# Fitting a minibinder to the helices of FliS

The flagellar export chaperone FliS from Bacillota posed a mixed chemical problem. Its helices presented aliphatic and aromatic side chains alongside charged ones, so a binder had to cover nonpolar surface without stranding polar groups away from water.

Target sequence: MDYRNVSNVYKQNQILNATPKKLVVMLYEGAIKNLKLAELSAAEKKIEQTSNALIKAQDIIQELMATLDFKNGGEVAESLNQLYDYFITELINANRSKDPESIKKIRIPLEELRDTWLEI

Starting minibinder, 78 residues: MSIISRKEEFRRLLKRRYRELKKEIAEKYDLSEKELREATAIKLFYHIFGGEKAGEELFEVYVKNKDKFGLTDEEIAN

Folding the sequences together gives this model.
């Protein structure tokens, strides 16, 4: 029996039953985990691992931007889009510097946004 | 404007919109406080993330990016 196949089916069923709130939080968790890896790897001067993790977090944020509904979301969606754009800019800057403090300054506000979604 | 400043501006707008929707829903429906908070949150999420099809769009985003989610605590901690 391939236990990875059983685990994948279970994970897929969890996703298919997820509310939009749960899916948004799951995407944030993925981005945050990559920022944590990038922060630790940058402190250890693991340049390629730092870059790869920052790119993965950036990709998730870019996909979140693509989901925004400007017609129904109005100024809230516009403000969130601008916020995501600033996150992407800061991720690019952090990837150039490889400075773990620059990464932390992105991670903490992103964690606070995740917590904001959890509160509503 | 910094990332922290923009985050706080977004949070202010989000909370204002939440309160507006909550008031609208409360005026239309006889709901318990728990039901009202849940209905308000659901409506707000659909407004921001793809309307009535938000689940399908977010699901596609998650599946497209699933390879980026597989970090363990060990990988993070070293």
């Amino acid at each position: 029996m391939d236990y990875r196949n059983v685990s994948n089916v279970y994970k897929q069923n969890q996703i298919l039953n997820a509310t939009p709130k749960k899916l948004v939080v799951m995407l944030y968790e993925g981005a945050i985990k990559n920022l944590k890896l990038a922060e630790l790897s940058a402190a250890e001067k693991k340049i390629e691992q730092t870059s790869n993790a920052l790119i993965k977090a950036q990709d998730i944020i870019q996909e979140l931007m693509a989901t925004l509904d400007f017609k129904n979301g109005g100024e809230v969606a516009e403000s969130l889009n601008q916020l995501y754009d600033y996150f992407i800019t800061e991720l690019i800057n952090a990837n150039r510097s490889k400075d773990p403090e620059s990464i932390k300054k992105i991670r903490i506000p992103l964690e606070e946004l995740r917590d904001t979604w959890l509160e509503i | 404007m910094s990332i922290i400043s923009r985050k706080e501006e977004f949070r202010r707008l989000l909370k204002r919109r939440y309160r507006e929707l909550k008031k609208e829903i409360a005026e239309k429906y006889d709901l318990s406080e728990k039901e009202l908070r849940e209905a308000t949150a659901i409506k707000l999420f659909y407004h921001i993330f793809g309307g009535e099809k938000a689940g399908e769009e977010l699901f596609e985003v998650y599946v497209k990016n699933k390879d980026k989610f597989g970090l363990t605590d060990e990988e993070i901690a070293n």

Nothing was measured at the bench: all structures and outcomes were computed. Each variant was built on the best design so far and compared with it, and substitutions were carried forward only where stated.

## Binder helix 2 and its adjoining loop

Variant I48E/K64S/I76L was predicted to bind more loosely than the starting design. Binder I48 had rested against target V76 and W117, with a backbone hydrogen bond to target D69. Glutamate kept only V76 of these partners and bonded to the target backbone at G74 and A77. Binder position 64 stayed clear of the target, while L76 grazed target K11 and Q14. Lost nonpolar packing was a plausible cause, though not isolated here.

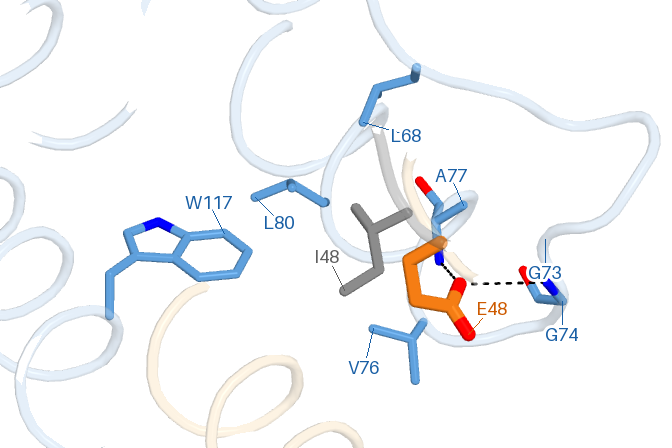
I48E near target V76, A77 and W117, with the old side chain gray, the new one orange and target residues blue. These views use one predicted model apiece and draw its polar contacts as dashes; the text goes by what most predictions agree on, which may be fewer bonds.

Bearing G50L/N65D/E75S, the binder had unchanged predicted strength. Its loop residue G50 had brushed target T67 and D69, whereas leucine reached target P20. Binder positions 65 and 75 made no lasting contact before or after.

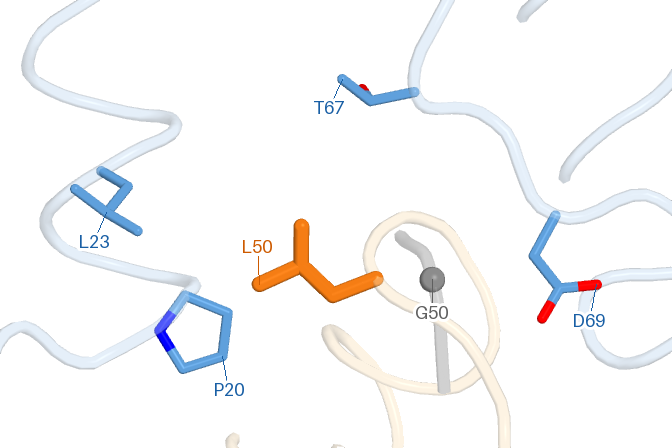
G50L among target P20, L23, T67 and D69.

Predicted affinity after I48K alone was greatly reduced. Lysine preserved the backbone bond to target D69 and the contact with target V76, but lost target W117. Both charged replacements had given up this tryptophan, suggesting that binder position 48 needed a nonpolar side chain against the ring.

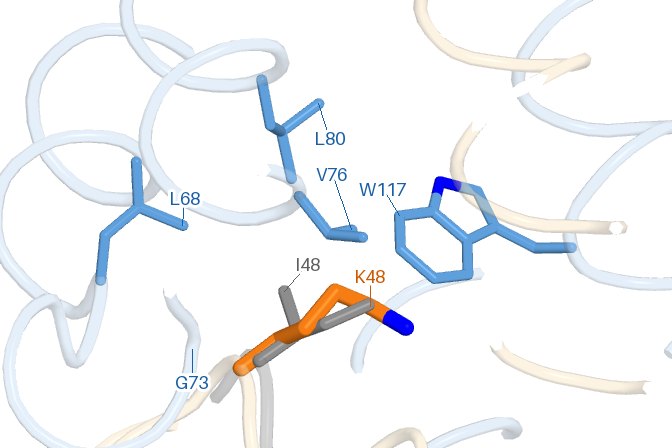
I48K near target L68, V76, L80 and W117.

F45T produced tighter modelled binding and was carried forward. Binder F45 had spanned target P20, K21, V24, W117 and I120, while threonine touched only the first two. Contacts along binder helix 1 also shifted, with F10 gaining target T116 and K15 gaining target E119. The smaller residue may have let the helices settle better, since its own contacts did not explain the gain.

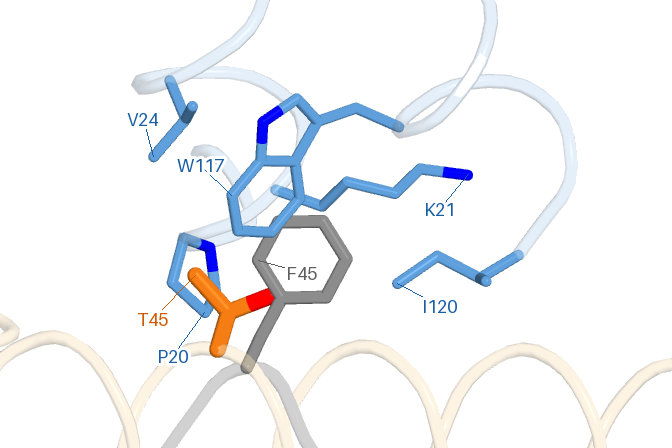
F45T beside target P20, K21, V24, W117 and I120.

## Binder helices 2 and 3

Variant V61R was predicted to be on par with the best design so far. Valine had lain against target L27 and E63, but arginine found no stable partner. Binder K68 also lost its salt bridge to target D59, at no apparent net cost.

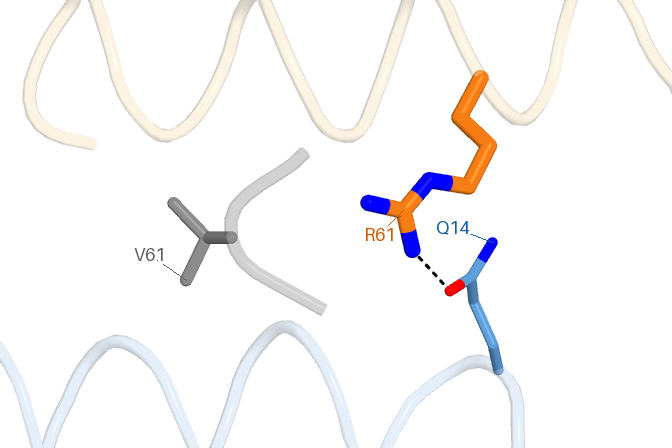
V61R with target Q14, the old binder overlaid on the new pose.

With I42T/G55M/V61R, the binder was expected to bind more strongly, and all three substitutions were kept. Binder T42 retained target P20 but released T19. Methionine at binder position 55 covered target P20 and L23, where glycine had made no lasting contact, and R61 now formed a salt bridge with target E63. The added nonpolar cover was an attractive explanation, but no single substitution could be credited.

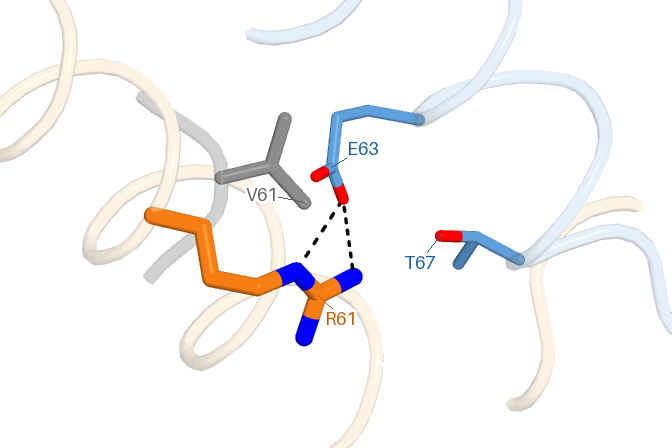
V61R near target E63 and T67, the old binder overlaid on the new pose.

Computed affinity after L44V was unchanged. Both side chains merely skimmed target I120, so shortening the leucine presumably removed little useful packing.

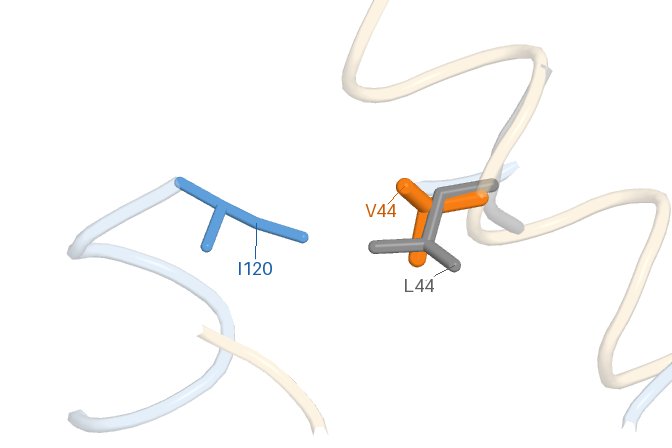
L44V beside target I120.

E9Y/T42L/F49V produced much looser predicted binding. Binder F49 had nestled among target V24, L64, T67, L68, L80 and W117, whereas valine reached only T67. Binder Y9 made fuller contact with target S79, and L42 stayed on target P20. Vacating the largely hydrophobic pocket seemed the likeliest cause, although F49V was not tried alone.

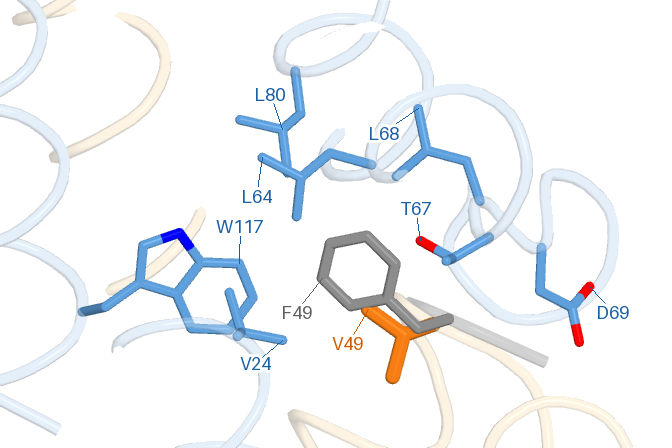
F49V among target V24, L64, T67, L68, L80 and W117.

Variant F59M was modelled as level with the best design so far. Methionine kept the phenylalanine's contact with target L23 and added target I15, suggesting that a flexible nonpolar chain could stand in for the ring.

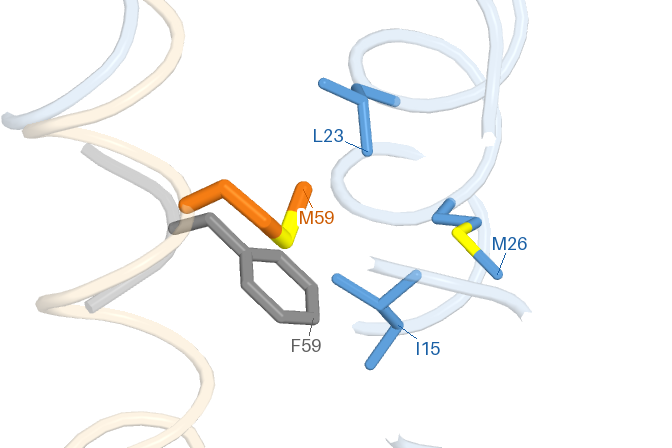
F59M near target I15, L23 and M26.

## Binder helix 1 and the wider interface

Carrying E9H/Y18F/Y62V, the binder was predicted to hold the target more strongly and became the best design so far. Each position kept its partner: 9 grazed target S79, 18 lay against target I120, and 62 against target L27. Elsewhere, binder R37 gained a hydrogen bond to the backbone of target E119, and binder L58 reached target L23. A subtle repacking may have helped, but the substituted residues' contacts offered no explanation.

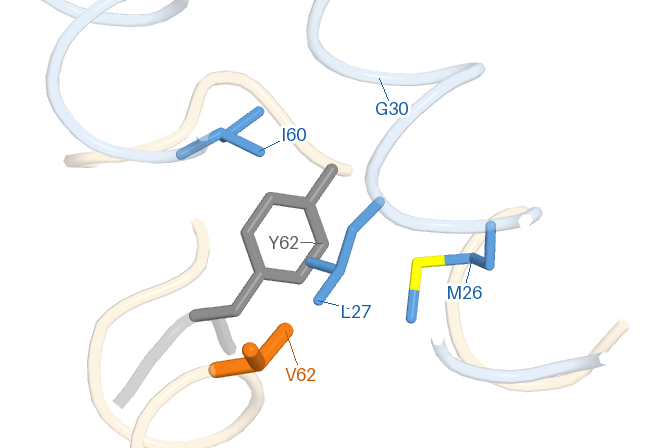
Y62V near target M26, L27, G30 and I60.

Expected affinity after F10K/R11P/R17M fell sharply. Binder F10 had sat among target V76, S79, L80, L83, L113, T116 and W117, and lysine held none of them. Proline replaced binder R11's contact with target T116 and salt bridge to target E119 with a contact to target E112. Binder M17 kept target V76 and added E75 and S79. Losing the aromatic anchor and placing proline in a helix could each have done harm.

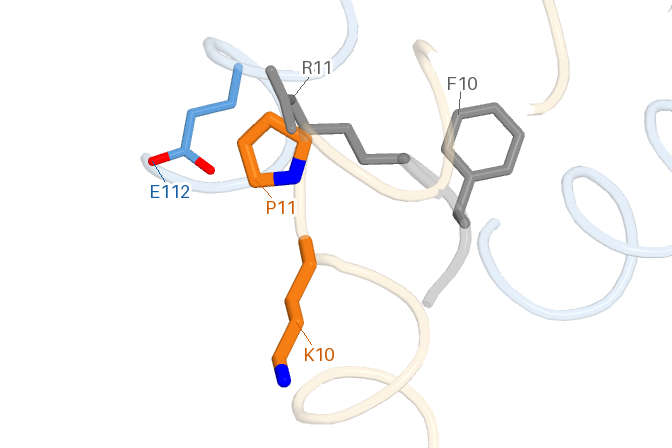
F10K and R11P with target E112, the old binder overlaid on the new pose.

H9L/H47E/R61V gave equivalent computed binding. Binder position 9 lost its faint touch on target S79, while E47 kept the backbone bond to target G73 and added contact with target N72. Binder V61 still met target E63 without a salt bridge, suggesting that this charge pair was dispensable.

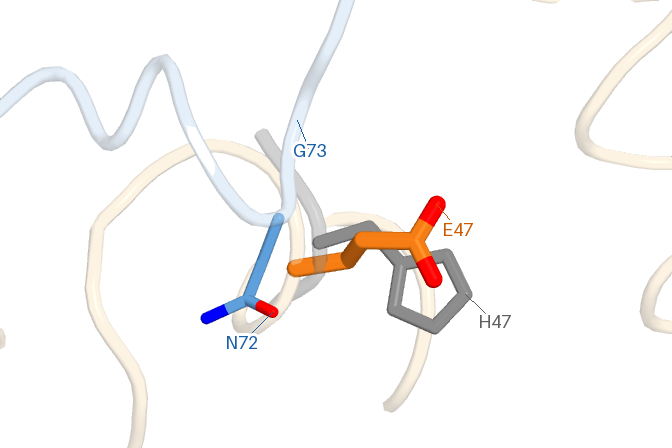
H47E beside target N72 and G73.

Variant K53N was predicted to match the best design so far. Neither residue at this helix 3 position engaged the target, consistent with its charge mattering little.

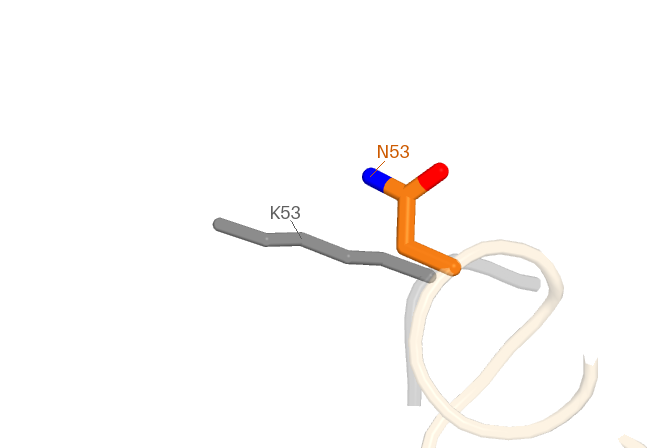
K53N, with no target residue near enough to draw.

Bearing R6I/L13M/F49Y, the binder had unchanged modelled strength. Binder I6 kept target L83 and added Q82, and M13 remained against target E75. Tyrosine at binder position 49 retained the pocket contacts except target L80, and hydrogen-bonded to target Y84. Unlike valine, it preserved the ring, and a partner for its hydroxyl may have offset the cost of burial.

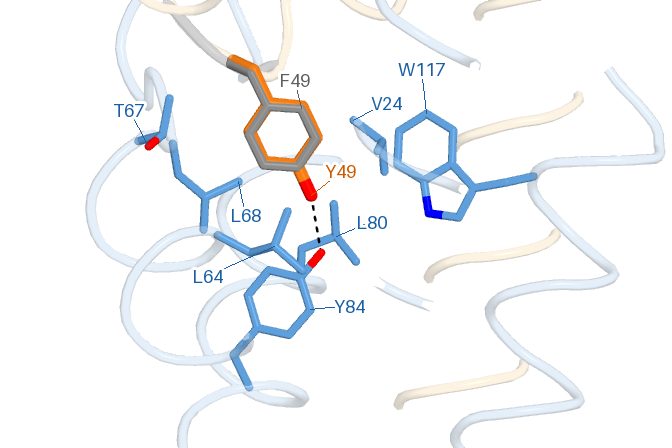
F49Y among target V24, L64, L68, Y84 and W117.

## Around target N72 and E75

Predicted affinity after H47E alone was unchanged. Glutamate again added contact with target N72. The bond to target G73 ran between backbones, which probably explained why either side chain served.

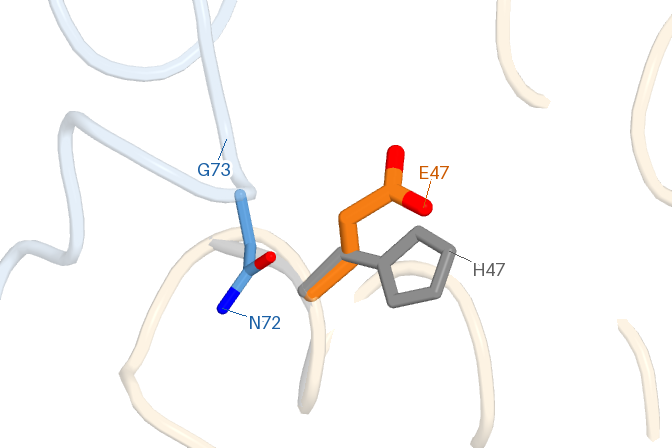
H47E next to target N72 and G73.

H9R produced equivalent predicted binding. Histidine had only brushed target S79, whereas arginine formed a salt bridge with target E75. Competition from water may have left that pairing with little net value.

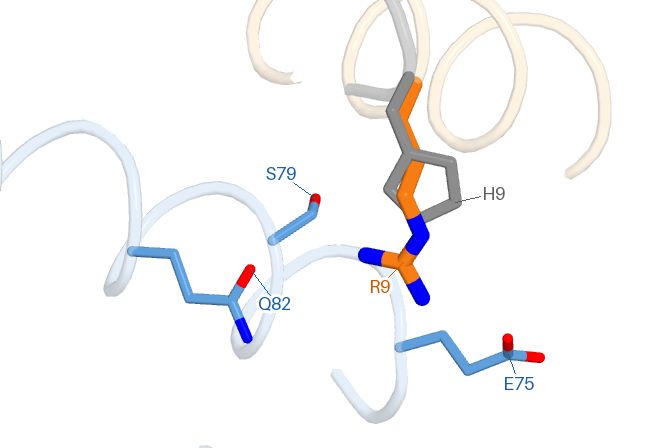
H9R near target E75, S79 and Q82.

Variant H9R/F18Y/H47E was computed to bind about as well as the best design so far. Binder R9 again paired with target E75, Y18 stayed on target I120, and E47 kept the backbone bond to target G73. Tolerance at binder positions 9 and 18 hinted that Y62V had mattered in the earlier gain, though it was never isolated.

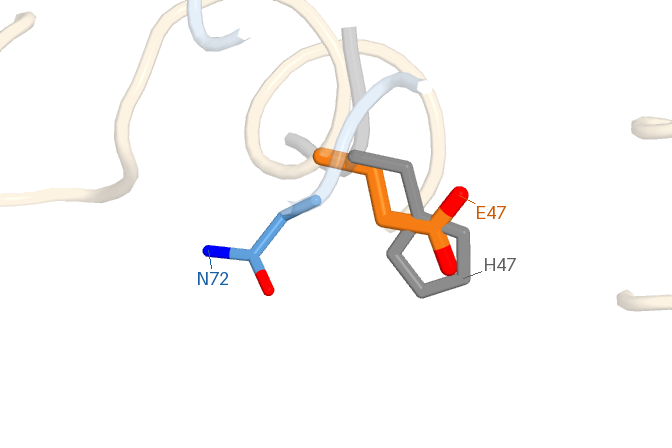
H47E with target N72.

## Near target K33 and E119

With L13V/T42S/L71P, the binder was predicted to bind less strongly. Binder V13 added target V76 to its contact with E75, and S42 stayed on target P20. Binder loop residue L71 had touched target M26, but proline lay against target K33, N34 and L37. Binder G70 lost its backbone hydrogen bond to target K33, and binder M55 and L58 left target L23. Proline may have redirected the loop, although the other substitutions could have contributed.

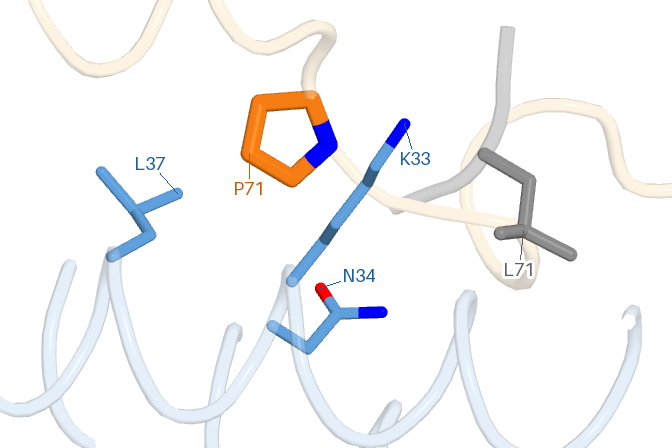
L71P near target K33, N34 and L37, the old binder overlaid on the new pose.

Modelled affinity after K15R was unchanged. Arginine lost lysine's packing against target E119 and I120 but preserved the salt bridge to E119, so either positive residue appeared adequate.

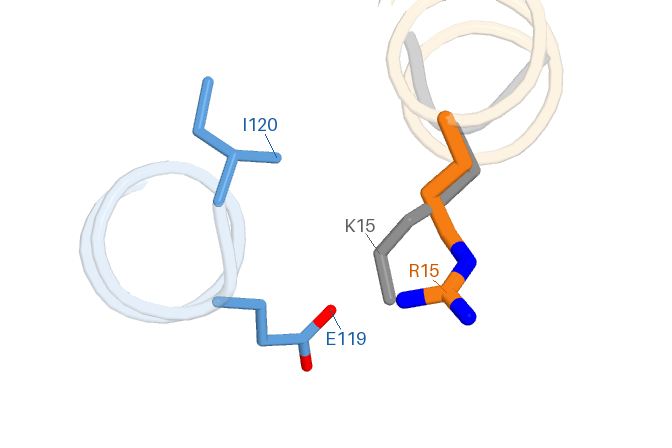
K15R beside target E119 and I120.

## The whole interface

The best design overall carried E9H/Y18F/I42T/F45T/G55M/V61R/Y62V. It was predicted to bind far better than the start, with a confidently modelled interface.

Final sequence: MSIISRKEHFRRLLKRRFRELKKEIAEKYDLSEKELREATATKLTYHIFGGEKAMEELFERVVKNKDKFGLTDEEIAN

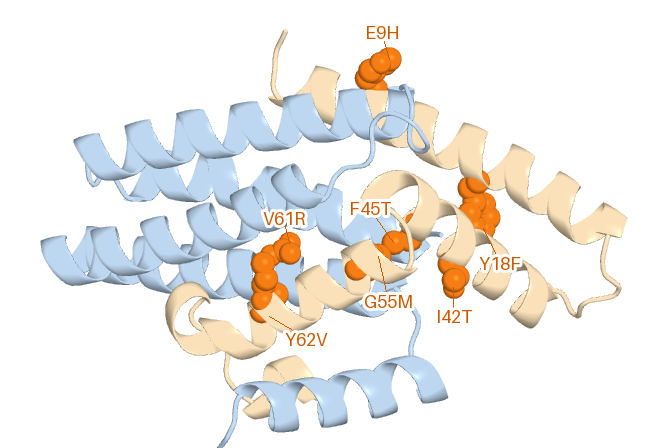
The final complex, with the target pale blue, the binder pale orange and side chains that differ from the start as orange spheres.

The predictions favored a hydrophobic core around target W117, formed by phenylalanine at binder position 10, a nonpolar residue such as isoleucine at 48, and phenylalanine or tyrosine at 49. At binder position 45, they preferred compact threonine to phenylalanine. Binder T42, M55 and V62, along target P20, L23 and L27, were favored only as members of combined substitutions.

Backbone hydrogen bonds to target D69, G73 and K33 accompanied this packing, while extra salt bridges from binder positions 9 and 61 brought no clear predicted benefit. The predictions argued against charge at binder position 48 and, less directly, against lysine at 10, a small side chain at 49, and proline at 11 or 71.